# Antibody Fv substitutions at the TonB C-terminal domain

A lysine projects from one strand of the TonB family C-terminal domain of Enterobacterales, placing a positive charge among hydrophobic side chains. The binder is an antibody Fv that covers this surface. All structures and outcomes here are computed, not measured.

Target: MSGHQGWQSEVHQRIAKTKRYPRAALRYRSTGVSHIKVVLDSRGQVIAASLLNSSGTKILDKEALATISRAAPFPTPPETLLVDGRVEFIAPIVFDTTSI

Starting design: VH: EVQLVQSGAEVKKPGASVKVSCKASGFLSITFPTHWVRQRPGQGLEWIGWIYELLGFTMFDPKFQGKARITVDASISTAYLELSRLRSDDTAVYYCSRTFLYYWGQGTLVTVSS VL: AVVMTQTPLSLPVTLGQPASISCKSSQSFDDGTIGDDLNWFQQRPGQSPKRLIYLTSYRSSGVPDRFSGSGSGTDFTLKISRVEAEDLGVYYCWQITSISSTFGQGTKLEIK

Folding the sequences together gives this model.
């Protein structure tokens, strides 16, 4: 696994581990994908996170942002990915009832 | 070295379509969205839309919805902007940009005249 | 849709003096967003735009420290502590959100 693909995989796994399905969203069977712009510093700390594409449900979107905050620090970004000591990326946060 | 190199100037008639290319080099495998921005003569910057190929996700400014298409050919690291039903007020320089507008192409002049 | 309003649209300056440009967003979000992702761009005549500032206050690589950004929520400011001839051009703010991506109208920085 290359360094970039390995890091992306670690980031995805960290998010998946940290994600929580909100009880209210489960009650209404809400599903979707929130896309969050994330900026990390060179140590993997979150210095910015914002919603770029809604899941369709505010409750899921709020949890997606909370997931990014709780998942910090992320795995240390490879130096080759850093621009001005930071990495910017989009994280999909998937809410799918089949994985509960 | 990180570079975005765009295709050359185009002259089109009203009603035609144009496809502008943006070839990326020096970018690493982690994908950043490709944005398209235009600038009409003597005017400001207008965001058109972006594509995040890794996730299959696009977004457009509402005034370009249905007029613009953004695609990527990953095998040659090239993004494309296609505009249909061109009008004279589509005459502009069209820029591609990556890494949330940190890297910019040199711009492509598209002239639409009868 | 979110509107980004810059003031002034034209800013005559004397070299060596400070300059200040305002950008106001028509909407802010109270949704768990971390940081304000407000960006500033410089466009010199005949050139592609250049990102000066991202995340409100972080200077991009190679940007002189006479440029500074500040603000939060809906109100943001770009300052140049001492204007130099190379700073002449047009300045744009930009923000992308889940409902829009919009540049301000631009502020032309020019000699008095």
């Amino acid at each position: 696994m290359s360094g970039h693909q390995g890091w992306q995989s670690e980031v995805h796994q960290r998010i998946a581990k940290t994600k929580r399905y909100p009880r209210a969203a489960l009650r209404y069977r809400s599903t979707g994908v929130s896309h969050i712009k994330v900026v990390l510093d060179s140590r993997g700390q979150v210095i910015a996170a914002s919603l770029l594409n809604s899941s369709g449900t505010k409750i899921l979107d709020k949890e997606a942002l909370a997931t990014i905050s709780r998942a910090a620090p992320f795995p240390t970004p490879p130096e080759t990915l850093l621009v001005d000591g930071r990495v910017e990326f989009i994280a999909p946060i998937v809410f799918d009832t089949t994985s509960i | 070295e990180v570079q975005l190199v765009q295709s050359g100037a185009e002259v089109k008639k009203p009603g035609a379509s144009v496809k502008v290319s943006c070839k990326a080099s020096g970018f690493l495998s982690i994908t950043f969205p490709t944005h398209w921005v235009r600038q009409r003569p003597g005017q400001g910057l207008e965001w058109i839309g972006w594509i995040y190929e890794l996730l299959g996700f696009t977004m457009f400014d509402p005034k370009f919805q249905g007029k613009a298409r953004i695609t990527v050919d990953a095998s040659i690291s090239t993004a494309y902007l296609e505009l249909s039903r061109l009008r004279s007020d589509d005459t502009a320089v069209y820029y591609c940009s990556r890494t949330f507008l940190y890297y910019w192409g040199q711009g492509t002049l598209v002239t639409v005249s009868s | 849709a979110v509107v980004m309003t810059q003031t002034p649209l034209s800013l005559p300056v004397t070299l060596g003096q400070p300059a200040s440009i305002s950008c106001k967003s028509s909407q802010s979000f109270d949704d768990g967003t971390i940081g304000d992702d407000l960006n500033w761009f410089q466009q010199r005549p005949g050139q592609s735009p250049k990102r000066l500032i991202y995340l409100t206050s972080y200077r991009s690589s190679g940007v002189p420290d006479r440029f500074s950004g500040s603000g939060s929520g809906t109100d943001f400011t770009l300052k140049i502590s001492r204007v130099e001839a190379e700073d002449l051009g047009v300045y744009y703010c930009w923000q992308i959100t889940s409902i829009s991506s919009t540049f301000g109208q631009g502020t032309k920085l020019e000699i008095k």

Numbering is sequential along each chain, rather than by an antibody convention, and binder residues are marked VH or VL. The lysine is target K37, which forms a salt bridge with VL D37, while target E88 pairs with VL R51. VH F100 lies against both of these target residues and against target L52 and I90. Each variant is built on and compared with the current lead, the best design so far, initially the starting design.

## 1. VL D31V

VL D31V is predicted to leave binding about the same. The CDR-L1 aspartate only grazes target L51, K62 and L65, whereas valine rests against all three and reaches K58 and D61. The added contact brings no clear benefit, and the substitution is not kept.

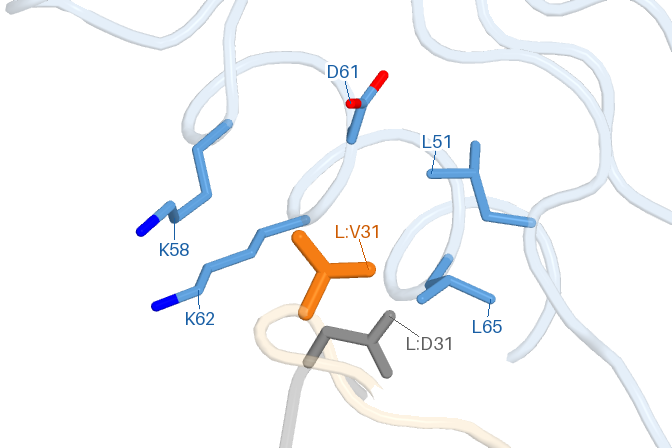
VL D31V beside target L51, K58, D61, K62 and L65, with the old side chain gray, the new one orange and target residues blue, as in all close-ups. Dashes in these pictures mark polar contacts in a single prediction; the text follows the consensus of the predictions, so the two can differ.

## 2. VH I30P/L55V and VL T33S

Together, VH I30P/L55V and VL T33S make little difference to predicted binding. VH P30 gives up a faint contact with target H4, and the shorter VH V55 leaves target P92 and only brushes H35. VL S33 meets target S50 as threonine did. VH L28 also loses target T80. These contacts appear dispensable, and the current lead stands.

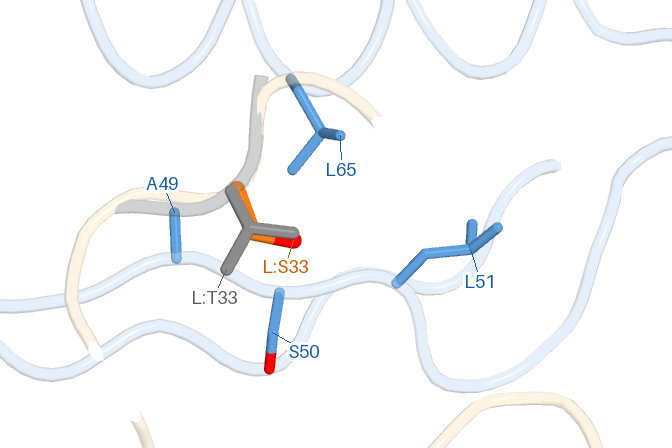
VL T33S with target A49, S50, L51 and L65.

## 3. VH W50R/F100W and VL S98F

The combination VH W50R/F100W and VL S98F is predicted to weaken binding. In CDR-H2, arginine largely abandons the hydrophobic contact that VH W50 makes with target L52 and I90. In CDR-L3, VL F98 loses the serine's contacts, including a backbone hydrogen bond to target L51. VH W100 keeps the phenylalanine's partners and adds a hydrogen bond to target E88, but the salt bridge from VL R51 to E88 disappears. Any of these losses could contribute, and the variant is set aside.

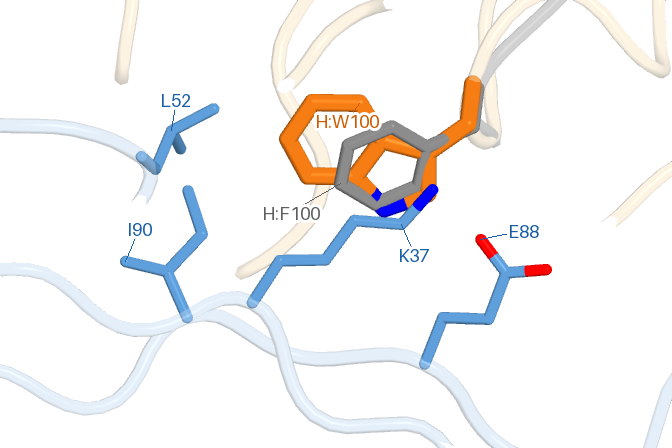
VH F100W with target K37, L52, E88 and I90.

## 4. VL D37L

On its own, VL D37L weakens predicted binding. Leucine is similar in shape to aspartate but cannot form the salt bridge with target K37, and it settles against target S50 instead. VH L28 also loses target T80, and VL L55 loses target I47. The likeliest cause is removal of the lysine's charge partner, and the aspartate stays.

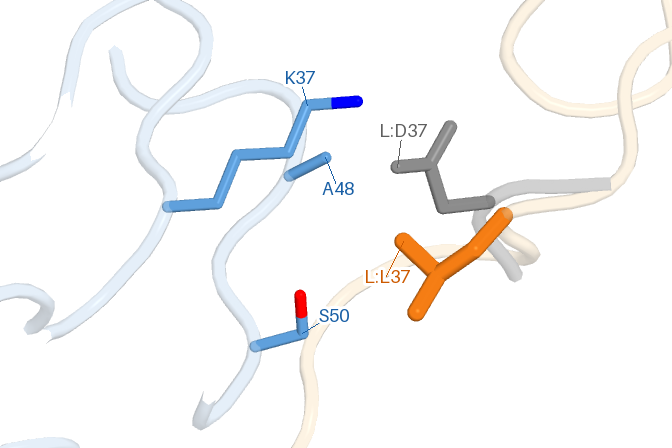
VL D37L with target K37, A48 and S50.

## 5. VH L55I/F100I and VL L55K

VH L55I/F100I with VL L55K is predicted to weaken binding sharply. No reliable bound arrangement emerges, so the new contacts are unknown. In the current lead, VH L55 touches target P92, VH F100 spans the centre of the site, and VL L55 covers target V39, I47 and A48. Losing the central ring or placing a charge on that hydrophobic patch could each be costly. None of the substitutions is kept.

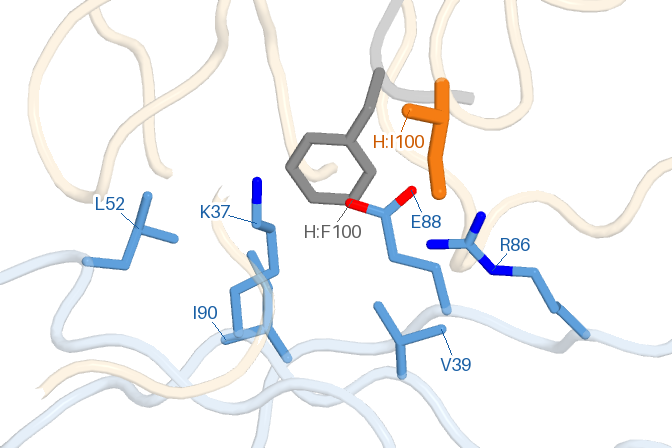
VH F100I with target K37, V39, L52, R86, E88 and I90.

## 6. VL G32M

Predicted binding is essentially unchanged by VL G32M. Glycine scarcely reaches target L65, while methionine extends across D61, K62 and L65. VL D37 loses some close contact with target K37. As at VL position 31, covering more of this edge does not appear to pay, and glycine remains.

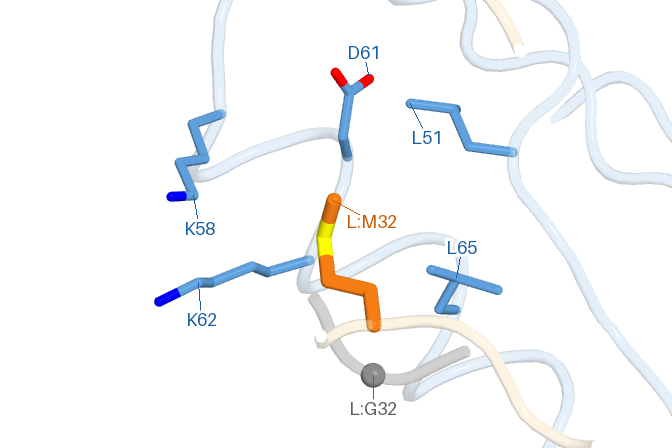
VL G32M with target L51, K58, D61, K62 and L65.

## 7. VH L54I and VL I34V/D37L

A large weakening of binding is predicted for VH L54I with VL I34V/D37L. VL L37 again trades the salt bridge to target K37 for contact with S50. The smaller VL V34 keeps target A48 and the backbone hydrogen bond to A49, but fits less fully against A49 and loses S69. VH I54 drops a marginal contact with target Q8. The loss exceeds that of VL D37L alone, suggesting that one or both accompanying substitutions add to it. The variant is discarded.

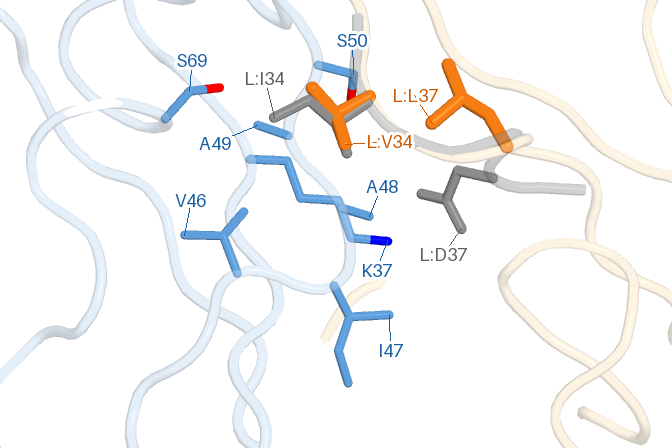
VL I34V/D37L with target K37, V46, I47, A48, A49, S50 and S69.

## 8. VH P33N/Y102I and VL D37R

With VH P33N/Y102I and VL D37R, binding is predicted to weaken greatly. The complex cannot be placed with confidence. In the current lead, VH P33 contacts target I90, VH Y102 contacts target V83, and VL D37 pairs with target K37. Arginine would put a positive charge opposite that lysine, a plausible cause, although the VH substitutions may share responsibility. The current lead is retained.

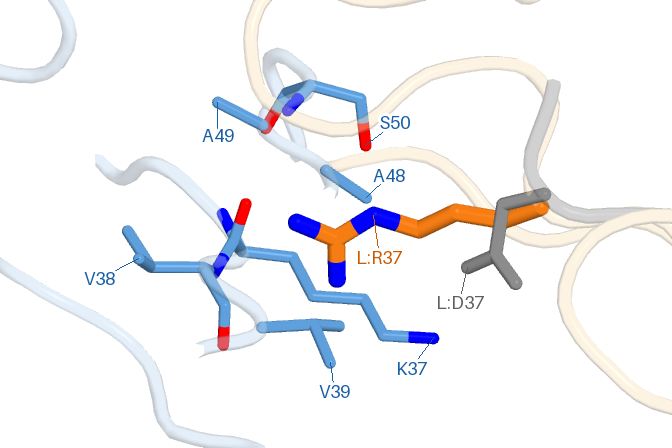
VL D37R, with the variant laid onto the earlier design's pose, beside target K37, V38, V39, A48, A49 and S50.

## 9. VH I30S

VH I30S is predicted to strengthen binding. The CDR-H1 isoleucine only skims target H4, and serine makes no persistent target contact. Elsewhere, VL D30 gains target L51, while VL D37, L55 and S98 lose some packing. These contacts do not explain the gain, though a small polar residue may suit a loop position with little to bury. The variant becomes the current lead.

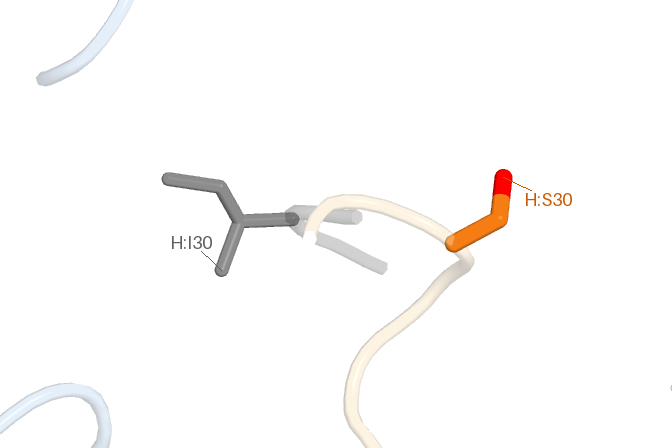
VH I30S, with the old binder laid onto the new pose and no target residue close enough to be drawn.

## 10. VL D31L/I96L/T97I

Binding is predicted to weaken with VL D31L/I96L/T97I. In the current lead, VL D31 forms a salt bridge with target K62, which leucine exchanges for nonpolar contact with L51, D61 and K62. VL L96 still meets target L52, and VL I97 loses a faint contact with target L51 and L52. Despite gains elsewhere, VH P33, L55 and F57 lose target I90, H35 and N53, respectively. The lost charge pair or this rearrangement may be responsible, and the variant is dropped.

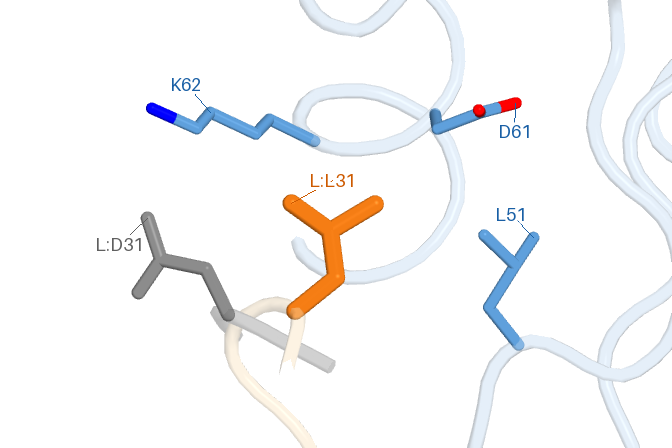
VL D31L with target L51, D61 and K62.

## 11. VH Y52L

VH Y52L has no clear effect on predicted binding. Leucine lies against target I90 as tyrosine does, suggesting that an aliphatic side chain suffices. VH F27 gains target H4 and VH F32 gains target L81 and V87, while VH L55 loses target H35. The current lead keeps its tyrosine.

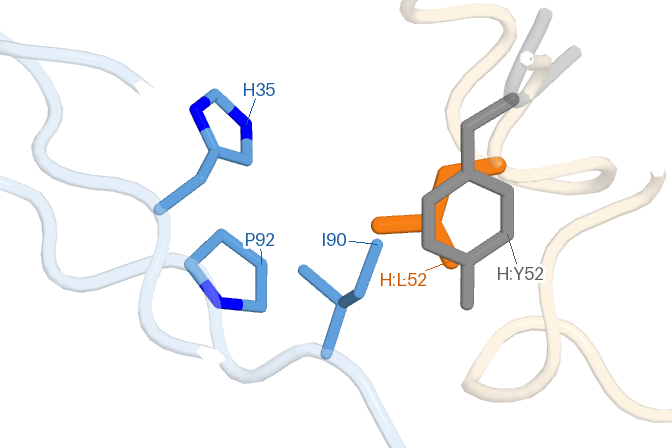
VH Y52L with target H35, I90 and P92.

## 12. VL G35K/L55D/Y58F

VL G35K/L55D/Y58F is predicted to weaken binding severely. In CDR-L2, VL D55 barely reaches target V39 and A48, which leucine covers, and forms no salt bridge with nearby K37. VL K35 loses the glycine's slight contact with target I47 and A48, and VL D30, T33 and I34 also lose contacts. VL F58 preserves the tyrosine's contacts with target I47 and R86. As in variant 5, a charge at VL position 55 is a suspect, but it is not tested alone. Nothing is carried forward.

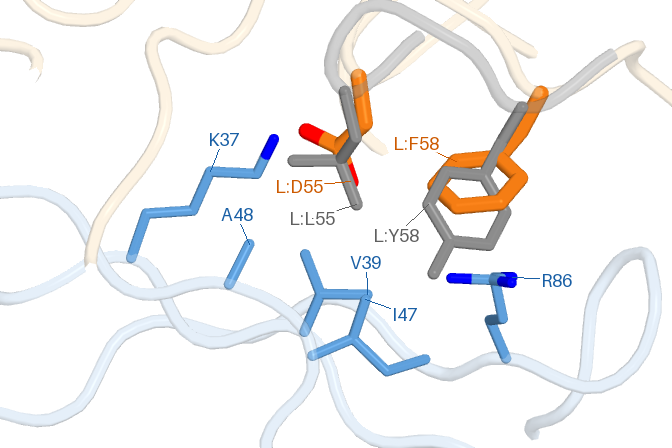
VL L55D/Y58F with target K37, V39, I47, A48 and R86.

## 13. VH L55D and VL Y58N/T97S

Stronger binding is predicted for VH L55D with VL Y58N/T97S. VH D55 replaces nonpolar contact with target H35 and P92 by a hydrogen bond to H35, whose ring offers a polar partner. VL N58 gives up target I47 and only grazes R86, and VL S97 remains marginal. VH T31 gains a backbone hydrogen bond with target I90, and VH F32 reaches target L81 and V87. The new hydrogen bonds may explain the gain, but no single substitution can be credited. All three enter the current lead.

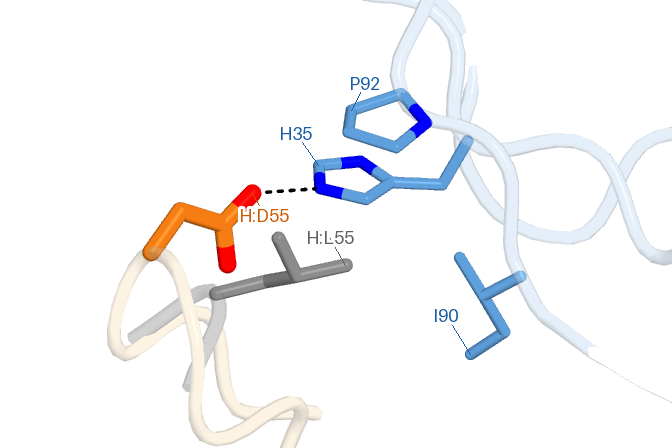
VH L55D with target H35, I90 and P92.

## 14. VH F32H and VL N58T/S97K

VH F32H with VL N58T/S97K weakens predicted binding by a wide margin. VH F32 nestles against target L81, V87, E88 and F89, whereas the more polar histidine offers only a hydrogen bond to the E88 backbone. Both VL positions stay at the fringe. VH F100 loses target L52, VL L55 loses target A48, and VL D37 comes close to the like-charged target E88. The cost may lie in this broader disturbance, and the variant is not adopted.

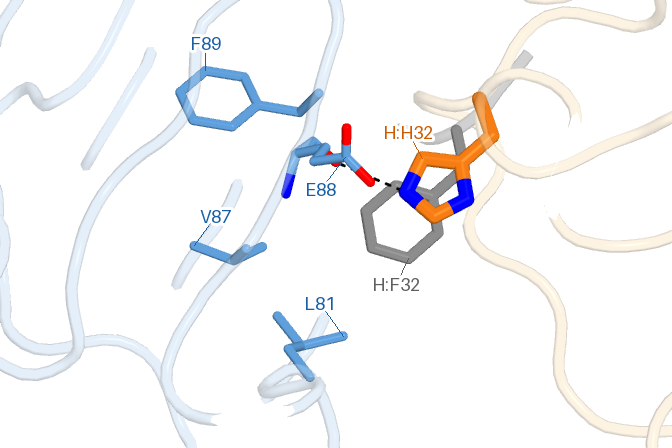
VH F32H with target L81, V87, E88 and F89.

## 15. VH Y52L

Made on the current lead, VH Y52L is predicted to strengthen binding. Leucine forfeits the tyrosine's hydrogen bond to the target I90 backbone but stays against I90 and P92, and VH L54 now reaches P92 too. The smaller side chain may let the loop settle closer. The same substitution is neutral in variant 11, so its benefit appears to depend on the intervening changes. It is carried forward.

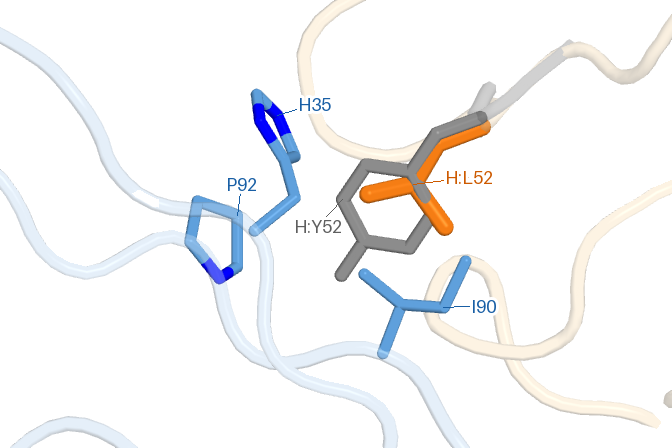
VH Y52L with target H35, I90 and P92.

## 16. VH F32M

With VH F32M, predicted binding stays about level. Methionine keeps target L81 but loses V87, E88 and F89, while VH S29 gains L81. The ring therefore seems unnecessary, and its loss alone probably does not explain variant 14. Phenylalanine is retained.

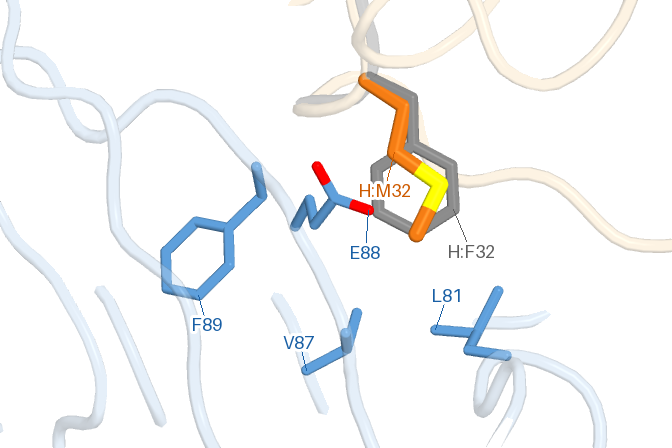
VH F32M with target L81, V87, E88 and F89.

## 17. VL D31S

VL D31S is predicted neither to strengthen nor to weaken binding appreciably. In this lead the aspartate only brushes target L65, and serine is similarly remote from L65 and S50. VL D30 loses target L51 and VL I34 loses some contact with target A49, without evident cost. The current lead is unchanged.

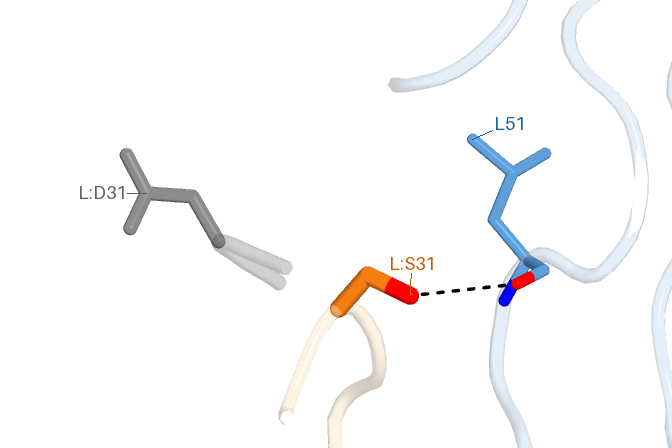
VL D31S, with the old binder laid onto the new pose, beside target L51.

## Final design

Variant 15 is the best overall, carrying VH I30S/Y52L/L55D and VL Y58N/T97S. It is predicted to bind much more strongly than the starting design, through a confidently modelled interface in which VH S29 and S30 both form hydrogen bonds with target Q8.

Final sequence: VH: EVQLVQSGAEVKKPGASVKVSCKASGFLSSTFPTHWVRQRPGQGLEWIGWILELDGFTMFDPKFQGKARITVDASISTAYLELSRLRSDDTAVYYCSRTFLYYWGQGTLVTVSS VL: AVVMTQTPLSLPVTLGQPASISCKSSQSFDDGTIGDDLNWFQQRPGQSPKRLIYLTSNRSSGVPDRFSGSGSGTDFTLKISRVEAEDLGVYYCWQISSISSTFGQGTKLEIK

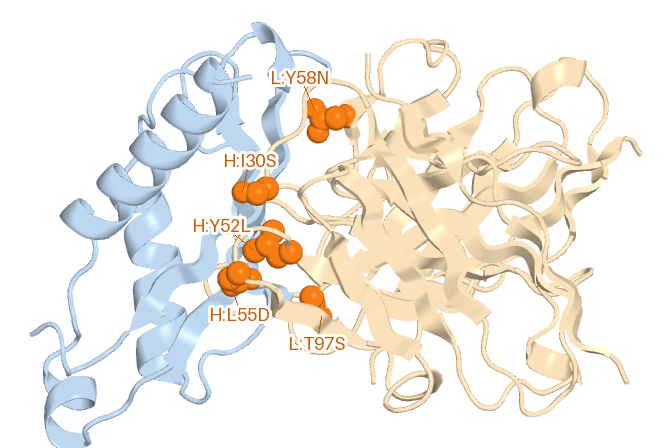
The whole final complex, with the target pale blue, the binder pale orange and side chains that differ from the start as orange spheres.

## What the predictions favor at this target

The clearest preference is for an acidic partner to target K37, supplied by VL D37. VL R51 provides the complementary pairing with target E88. Around these charges, the predictions favor hydrophobic side chains: VH F100 and W50 over target L52 and I90, VL L55 over target V39 and A48, and VL I34 over target A48 and A49. That evidence comes from combined substitutions. Backbone hydrogen bonds from VH T31, VL I34 and VL S98 to target I90, A49 and L51 further tie the loops to the strands.

Toward the rim, the favored design has serine at VH position 30, aspartate at VH position 55 facing target H35 and, in that setting, leucine at VH position 52. VH position 32 accepts phenylalanine or methionine beside target L81.

The predictions argue against removing or reversing the charge at VL position 37 and, less directly, against charged residues at VL position 55 or VH position 50. Extra hydrophobic contact from VL positions 31 and 32 near target L65 brings no predicted benefit.